The target is the Trp operon repressor homolog from Candidatus Chisholmbacteria.

Target sequence: MARVSVKKPLEFEEEQYLLEKLFLAFSSLGNWQEAEAFFLEFLTKEEIAMLAKRLELLKRIQGDERYKTIMRDLKVTAQTVSDARKKMKRADAYFERVLRKMMSLDRKLR

Starting binder sequence: SREIRRQIRNNVYAIAFLAFLFKEMGGRGREQVRAADRALDAIERALERDLEEALRIASESSRELARAYIELRRRS

Here is the predicted structure of the unmutated complex.
Amino acid sequence: MARVSVKKPLEFEEEQYLLEKLFLAFSSLGNWQEAEAFFLEFLTKEEIAMLAKRLELLKRIQGDERYKTIMRDLKVTAQTVSDARKKMKRADAYFERVLRKMMSLDRKLR
Amino acid sequence: SREIRRQIRNNVYAIAFLAFLFKEMGGRGREQVRAADRALDAIERALERDLEEALRIASESSRELARAYIELRRRS
């Protein structure tokens, strides 16, 4: 069971930004308050923030962002980035496809 | 039309995040990761024809996946 290795916790504002992005995405299912309530039924705020950070890491890896930029912005090590890249290749081809398609659709819809 | 595109983008991100949550569940979530993959294909195909159809598919798919997530979490 692999986890994203974290050198240091994200600052409060950085975590809030990731949570905001997530809750805004889910607000199309309802409103901001409903999206927050949905996640808090199952997860603590800390768990939600960690999951949002993990997804952002995978998204940036899929977009071929430079390791140094990813490491600085998300406060993860080079080894963490490398491990996440390896796991995407090995683990679940369907999730890798989902992520690639999401990014492609996002560009088309701009 | 700019608002419709934004709503589609939001639903696409929600679908991807739900797929990520299902992936983290391991074998229990595998079927739903595949459903998310199929949903994104359907959205892409609809987008080539009709923005409103693409939005309908995107919002239905994200809701279906959200409900599936709730159901799987309540079983555990």

All structures and effects on binding described here come from computation, and none has been measured.

Step 1 pairs the binder mutations Glu24Val and Ile70Asn, and is predicted to diminish binding. Glu24, on the binder's first helix, forms a salt bridge with target Arg54, whereas the uncharged valine finds no lasting partner. On the third helix, Ile70 rests against target Phe38 and Phe42, which the polar asparagine only grazes. Either loss could account for the result.

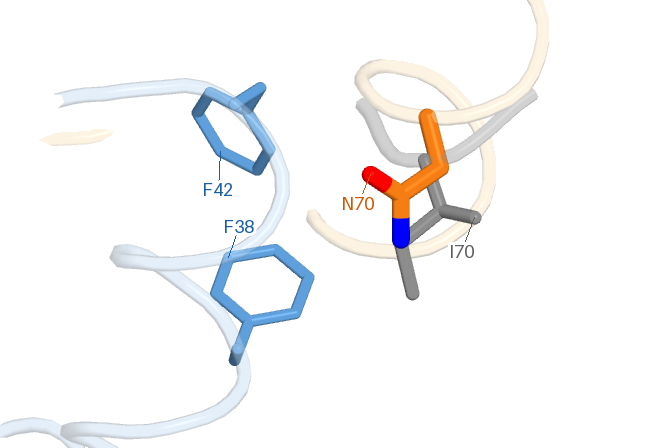
Ile70Asn beside target Phe38 and Phe42, with the old side chain in gray, the new one in orange and target residues in blue. Throughout, dashed lines are the polar contacts of just the one model drawn; some don't hold up in repeat predictions, and the text doesn't count them.

Step 2, Ala19Leu with Ala36Asp, is strongly disfavored by the calculation. In the parent sequence, Ala19 of the first helix sits against target Phe95 and Val98, and Ala36 of the second just reaches Val98. The variant cannot be placed reliably on the target, so its contacts are unknown. Leucine may crowd this hydrophobic spot, and aspartate may bring a poorly solvated charge to it.

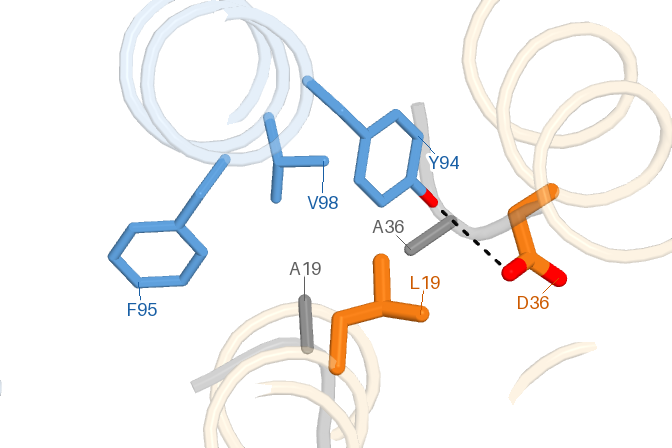
Ala19Leu and Ala36Asp with target Tyr94, Phe95 and Val98.

Step 3 introduces Ile8Ala and Phe17Asn, a combination predicted to be highly damaging. Both lie on the first helix, where Ile8 touches target Leu109 and Phe17 nestles among target Leu22, Phe26, Phe39, Leu51 and Leu55. No trustworthy complex emerges for the variant. A small amide seems a poor replacement for a ring in such nonpolar surroundings, though shortening Ile8 may also contribute.

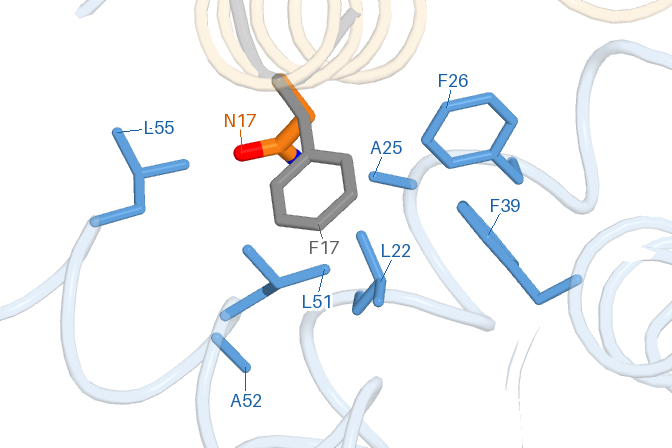
Phe17Asn, overlaid on the parent's pose, among target Leu22, Phe26, Phe39, Leu51 and Leu55.

With Phe17Leu and Asp41Trp in step 4, the modelled interface deteriorates. Leucine keeps target Phe26 and Phe39 but no longer reaches Leu22, Leu51 or Leu55, suggesting that hydrophobicity alone does not fill this pocket. On the second helix, Trp41 still leans on target Lys101 but cannot replace the aspartate's salt bridge. That lysine also trades its pairing with binder Asp37 for one with binder Glu44.

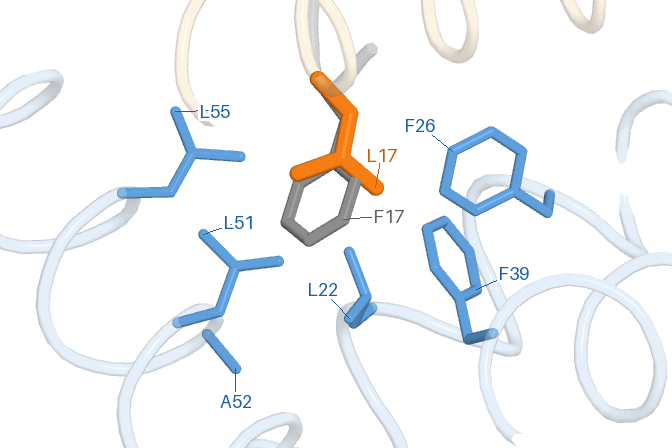
Phe17Leu surrounded by target Leu22, Phe26, Phe39, Leu51 and Leu55.

Step 5, Leu40Gly plus Tyr69Phe, is inferior by the score. Leu40 on the second helix covers target Val98, Lys101 and Leu105, while glycine only brushes the latter two and probably makes the helix less stable. On the third helix, Phe69 keeps the tyrosine's contact with target Phe38 and adds Phe42. The missing leucine is therefore the likelier cause, although it is not tested alone.

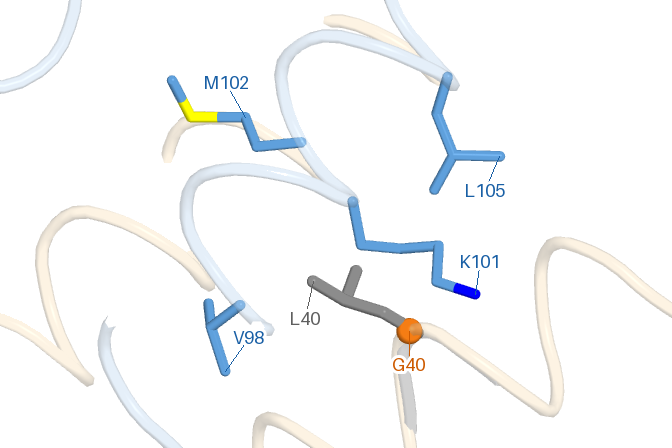
Leu40Gly facing target Val98, Lys101, Met102 and Leu105.

In step 6, Ala19Leu and Asp41Glu are predicted to diminish binding sharply. The model settles on no dependable arrangement, so the fate of the Ala19 contacts with target Phe95 and Val98 cannot be seen. Glutamate retains the charge with which Asp41 pairs with target Lys101, making it the milder change. Together with step 2, this points toward a lack of room for leucine at binder position 19.

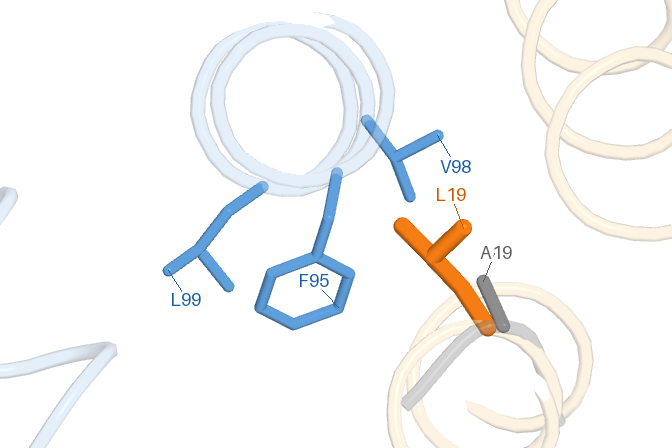
Ala19Leu, overlaid on the parent's pose, near target Phe95, Val98 and Leu99.

Step 7 combines Phe17Leu with Arg34Ser, and the modelled interface deteriorates greatly. The binder shifts, Leu17 retains only Phe26 from the target's hydrophobic pocket, and binder Leu18 loses its hold on that same ring. On the second helix, Ser34 touches target Tyr94 as the arginine does. The drop is larger than in step 4, so the mutation accompanying Phe17Leu appears to matter too.

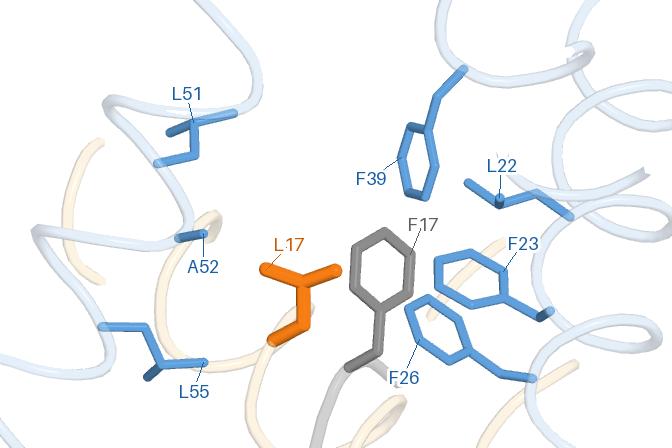
Phe17Leu with target residues including Leu22, Phe26, Phe39 and Leu55.

Asp37Ser and Glu44Leu, both on the second helix, make up step 8 and are disfavored by the calculation. Asp37 lies against target Tyr94 and Arg97 and forms salt bridges with Arg97 and Lys101, whereas serine offers only hydrogen bonding to Lys101. Leu44 keeps target Leu105 and touches Lys108, but gives up the salt bridge to it. The binder also moves, loosening first-helix contacts with target Ala25, Phe26 and Leu55. Removing both acids may weaken its anchoring on this basic stretch.

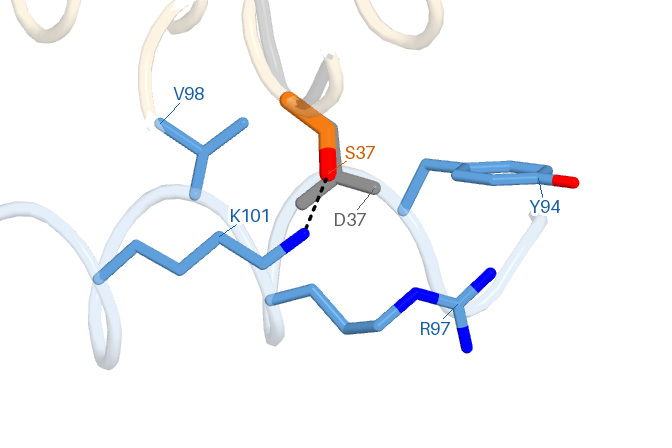
Asp37Ser near target Tyr94, Arg97 and Lys101, with the parent binder overlaid on the variant's pose.

Step 9 brings Asp37Tyr and Arg73Thr, which are predicted to be damaging. Tyrosine spreads over target Tyr94, Arg97, Val98 and Lys101, without the aspartate's salt bridges. On the third helix, Arg73 lies against target Phe42 and hydrogen bonds to its backbone, and the short threonine does neither. The added packing and new links from binder Glu44 to target Lys101 and Ser104 apparently do not make up the difference.

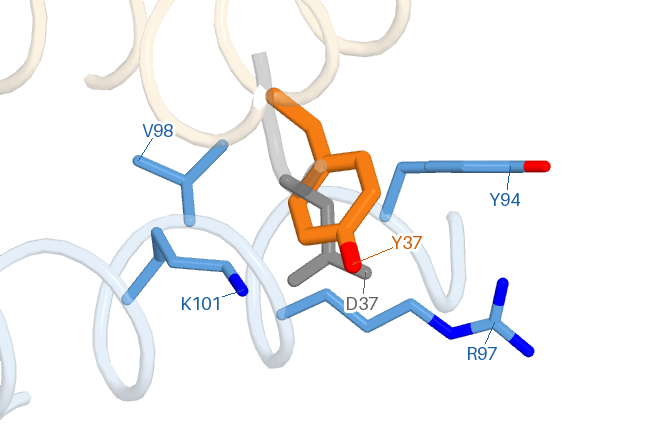
Asp37Tyr alongside target Tyr94, Arg97, Val98 and Lys101.

Step 10 introduces Phe20Tyr and Lys23Phe on the first helix, and is predicted to boost binding. Tyr20 keeps the phenylalanine's contacts with target Leu51, Arg54, Leu55, Leu58 and Phe95. Where Lys23 meets only target Phe95, Phe23 also reaches Lys87 and Ala91. Binder Glu24 switches its salt bridge from target Arg54 to Lys87, and binder Phe17 picks up target Ala52. Broader nonpolar coverage by Phe23 is a plausible explanation, but the two effects cannot be separated. Both mutations enter the parent sequence.

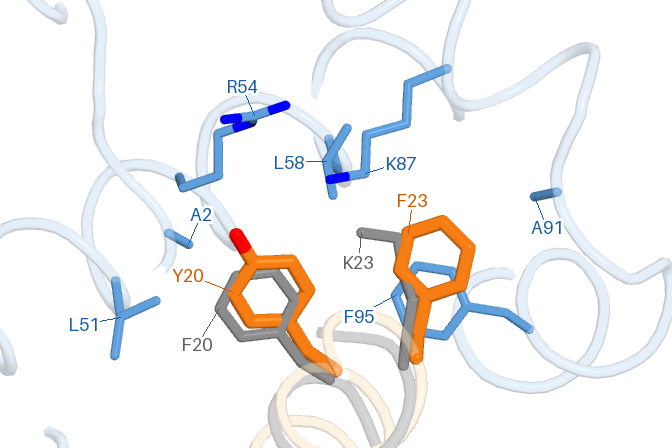
Phe20Tyr and Lys23Phe with target Leu51, Arg54, Leu58, Lys87, Ala91 and Phe95.

Step 11, Ala19Ile with Arg34Leu, is far inferior by the score to the new parent sequence. Ile19 still meets target Phe95 and Val98, but binder Val33 loses Phe95, as though the branched side chain were wedging the surfaces apart. Leu34 stays on target Tyr94 while forfeiting a salt bridge that Arg34 makes with target Asp92 in this parent. Bulk at position 19 is again suspect, alongside the lost charge.

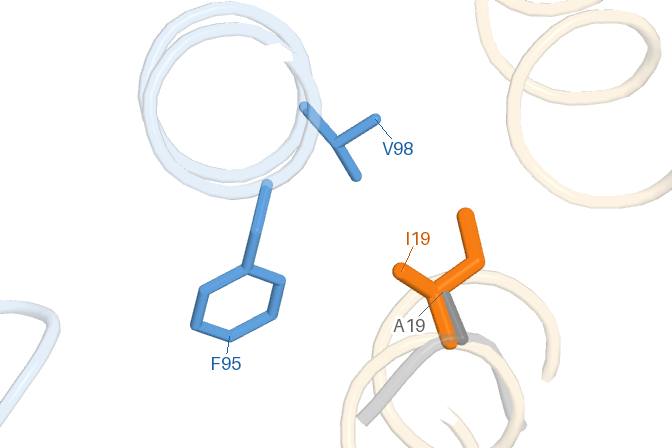
Ala19Ile next to target Phe95 and Val98.

With Asp37Asn and Ile70Arg in step 12, the modelled interface improves. Asn37 remains against target Tyr94 and Arg97, exchanging salt bridges for hydrogen bonds to Arg97 and the Tyr94 backbone; unlike aspartate, an amide can donate such bonds as well as accept them. Target Lys101 gains binder Glu44 as a partner. Arg70 preserves the packing against target Phe38 and Phe42 and adds a salt bridge to target Glu41, as suits a long side chain with a charged tip. Either mutation may be responsible, and both join the parent sequence.

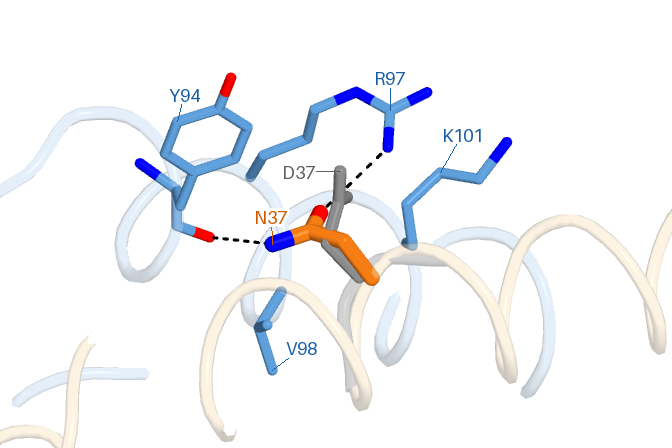
Asp37Asn with target Tyr94, Arg97, Val98 and Lys101.

In step 13, Phe23Trp and Arg70Tyr are predicted to be tolerated, with essentially no net change. Trp23 covers target Lys87, Ala91 and Phe95 just as phenylalanine does. Tyr70 holds target Phe38 and Phe42, but target Glu41 loses its salt bridges to binder positions 70 and 74, and binder Arg73 loses its hydrogen bond to the Phe42 backbone. Those polar links may be dispensable, or the new rings may compensate. The parent sequence stays as it is.

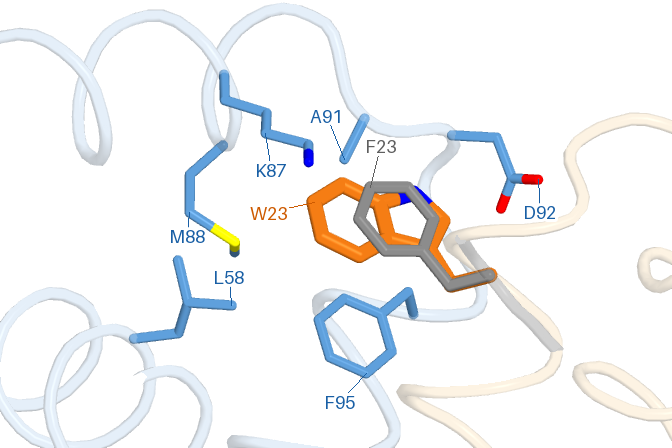
Phe23Trp beside target residues including Lys87, Ala91 and Phe95.

Step 14 pairs Ala14Trp with Asn37Phe and is heavily disfavored by the calculation. Ala14 on the first helix fits against target Phe26, whereas tryptophan lies on Leu29, Phe38 and Phe39. Phe37 spans target Tyr94, Arg97, Val98 and Lys101 but lacks the amide's hydrogen bonds. The binder is displaced, breaking the links from its Arg9, Asn10 and Asn11 to target Asp106, Ala25 and Ser28, respectively. The large rings seem to gain local contacts at the expense of the overall fit.

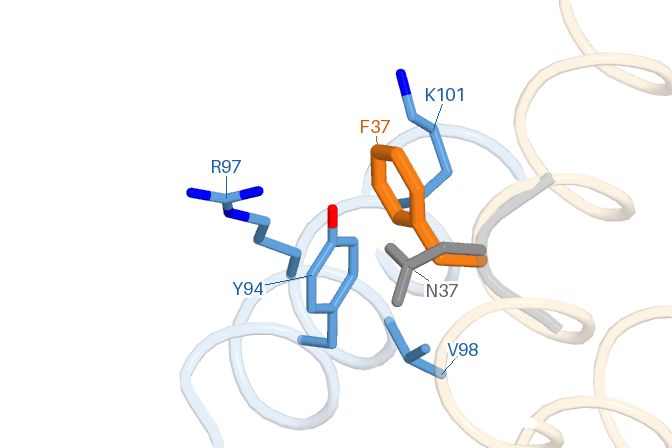
Asn37Phe near target Tyr94, Arg97, Val98 and Lys101, with the parent binder overlaid on the variant's pose.

Phe17Gln and Val33Ile, in step 15, are predicted to diminish binding substantially. Glutamine reaches target Leu22, Phe26, Leu51 and Leu55 but loses Phe39 and Ala52, and binder Tyr20 comes away from target Leu55. On the second helix, Ile33 keeps the valine's contacts with target Tyr94 and Phe95. Burying a polar amide in the hydrophobic pocket is the more probable cost.

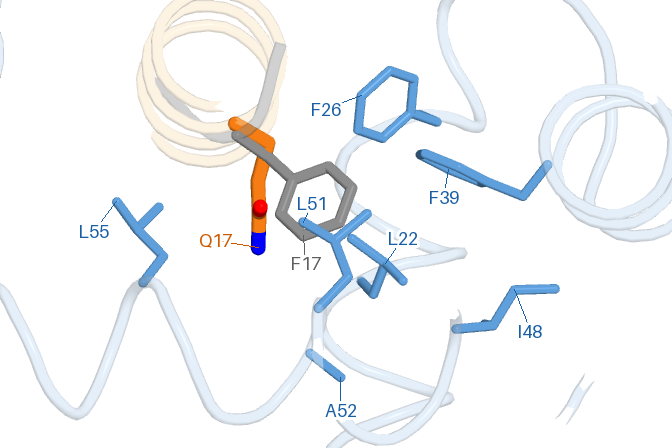
Phe17Gln among target Leu22, Phe26, Phe39, Leu51, Ala52 and Leu55.

Step 16 makes Leu40Asn and Ile43Leu on the second helix, and the modelled interface deteriorates severely. Asn40 stays against target Lys101 and Leu105 but lets go of Val98, while either residue at position 43 only skims Leu105. Farther away, binder Tyr13 leaves target Leu22 and Leu55 for Met102 and Asp106. As with glycine in step 5, the result suggests that position 40 needs a sizeable nonpolar side chain.

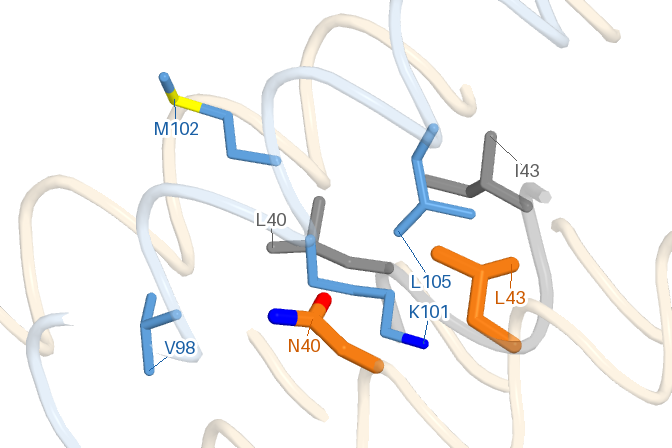
Leu40Asn and Ile43Leu opposite target Val98, Lys101, Met102 and Leu105.

Step 17, Asn10Phe with Phe17Met, is predicted to be very damaging. Methionine preserves the ring's pocket contacts except target Ala52, though it is more flexible and lacks a flat face. Phe10 abandons the asparagine's place on target Ala25 for Phe26, Leu29 and Ala35. Binder Asn11 loses its hydrogen bond to target Ser28, and binder Ala14 loses target Phe26. This rearrangement along the first helix may matter as much as the change in the pocket.

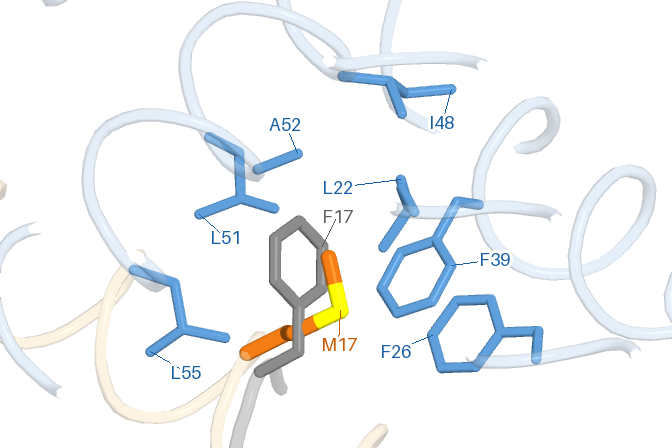
Phe17Met with target Leu22, Phe26, Phe39, Leu51, Ala52 and Leu55.

In step 18, the variant carrying Tyr13Phe and Ala16Phe is much inferior by the score. Tyr13 lies on target Lys21, Leu22, Ala25 and Leu55, but Phe13 sits by Met102 and Asp106. Ala16 touches only target Met102, while Phe16 extends to Leu55, Phe95 and Leu99 as well. Its neighbor on the first helix, Phe17, loses target Phe39, Leu51 and Ala52, possibly because the added ring crowds it out of place.

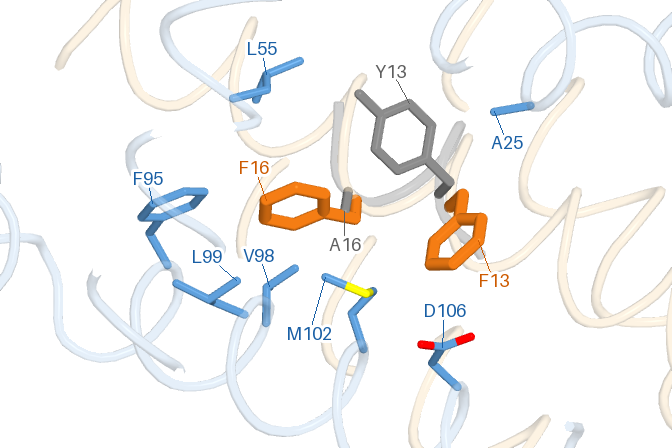
Tyr13Phe and Ala16Phe with target Ala25, Leu55, Phe95, Leu99, Met102 and Asp106.

The best design overall is the parent sequence established in step 12, carrying Phe20Tyr, Lys23Phe, Asp37Asn and Ile70Arg. It is far superior by the score to the starting binder, and its interface is predicted with confidence.

Final binder sequence: SREIRRQIRNNVYAIAFLAYLFFEMGGRGREQVRAANRALDAIERALERDLEEALRIASESSRELARAYRELRRRS

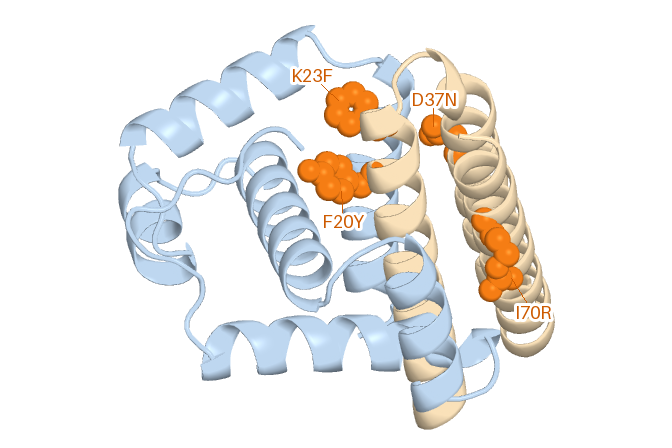
The whole final complex, with the target in pale blue, the binder in pale orange and side chains that differ from the start as orange spheres.

Against this target, the predictions favor a closely fitted hydrophobic center with polar contacts around it, although paired mutations make each positional preference an inference. The binder's first helix supplies the central rings: Phe17 in the pocket lined by target Leu22, Phe26, Phe39, Leu51 and Leu55, Tyr13 and Tyr20 on either side, and phenylalanine or tryptophan at position 23 against target Lys87, Ala91 and Phe95. Among these rings, alanine is preferred at binder positions 14, 16 and 19, probably because it lets the helix sit close.

On the second helix, the calculation favors Leu40 against target Val98 and Leu105, a compact hydrogen-bonding asparagine at position 37, and acids at 41 and 44 facing the basic stretch of target Arg97, Lys101 and Lys108. On the third, it favors side chains large enough to cover target Phe38 and Phe42, with arginine or tyrosine at position 70 and arginine at 73. The changes to avoid, by these predictions, are replacing the ring of binder Phe17 with an aliphatic or polar group, adding bulk at positions 14, 16 or 19, making position 40 tiny or polar, and exchanging the polar contacts of position 37 for an aromatic ring.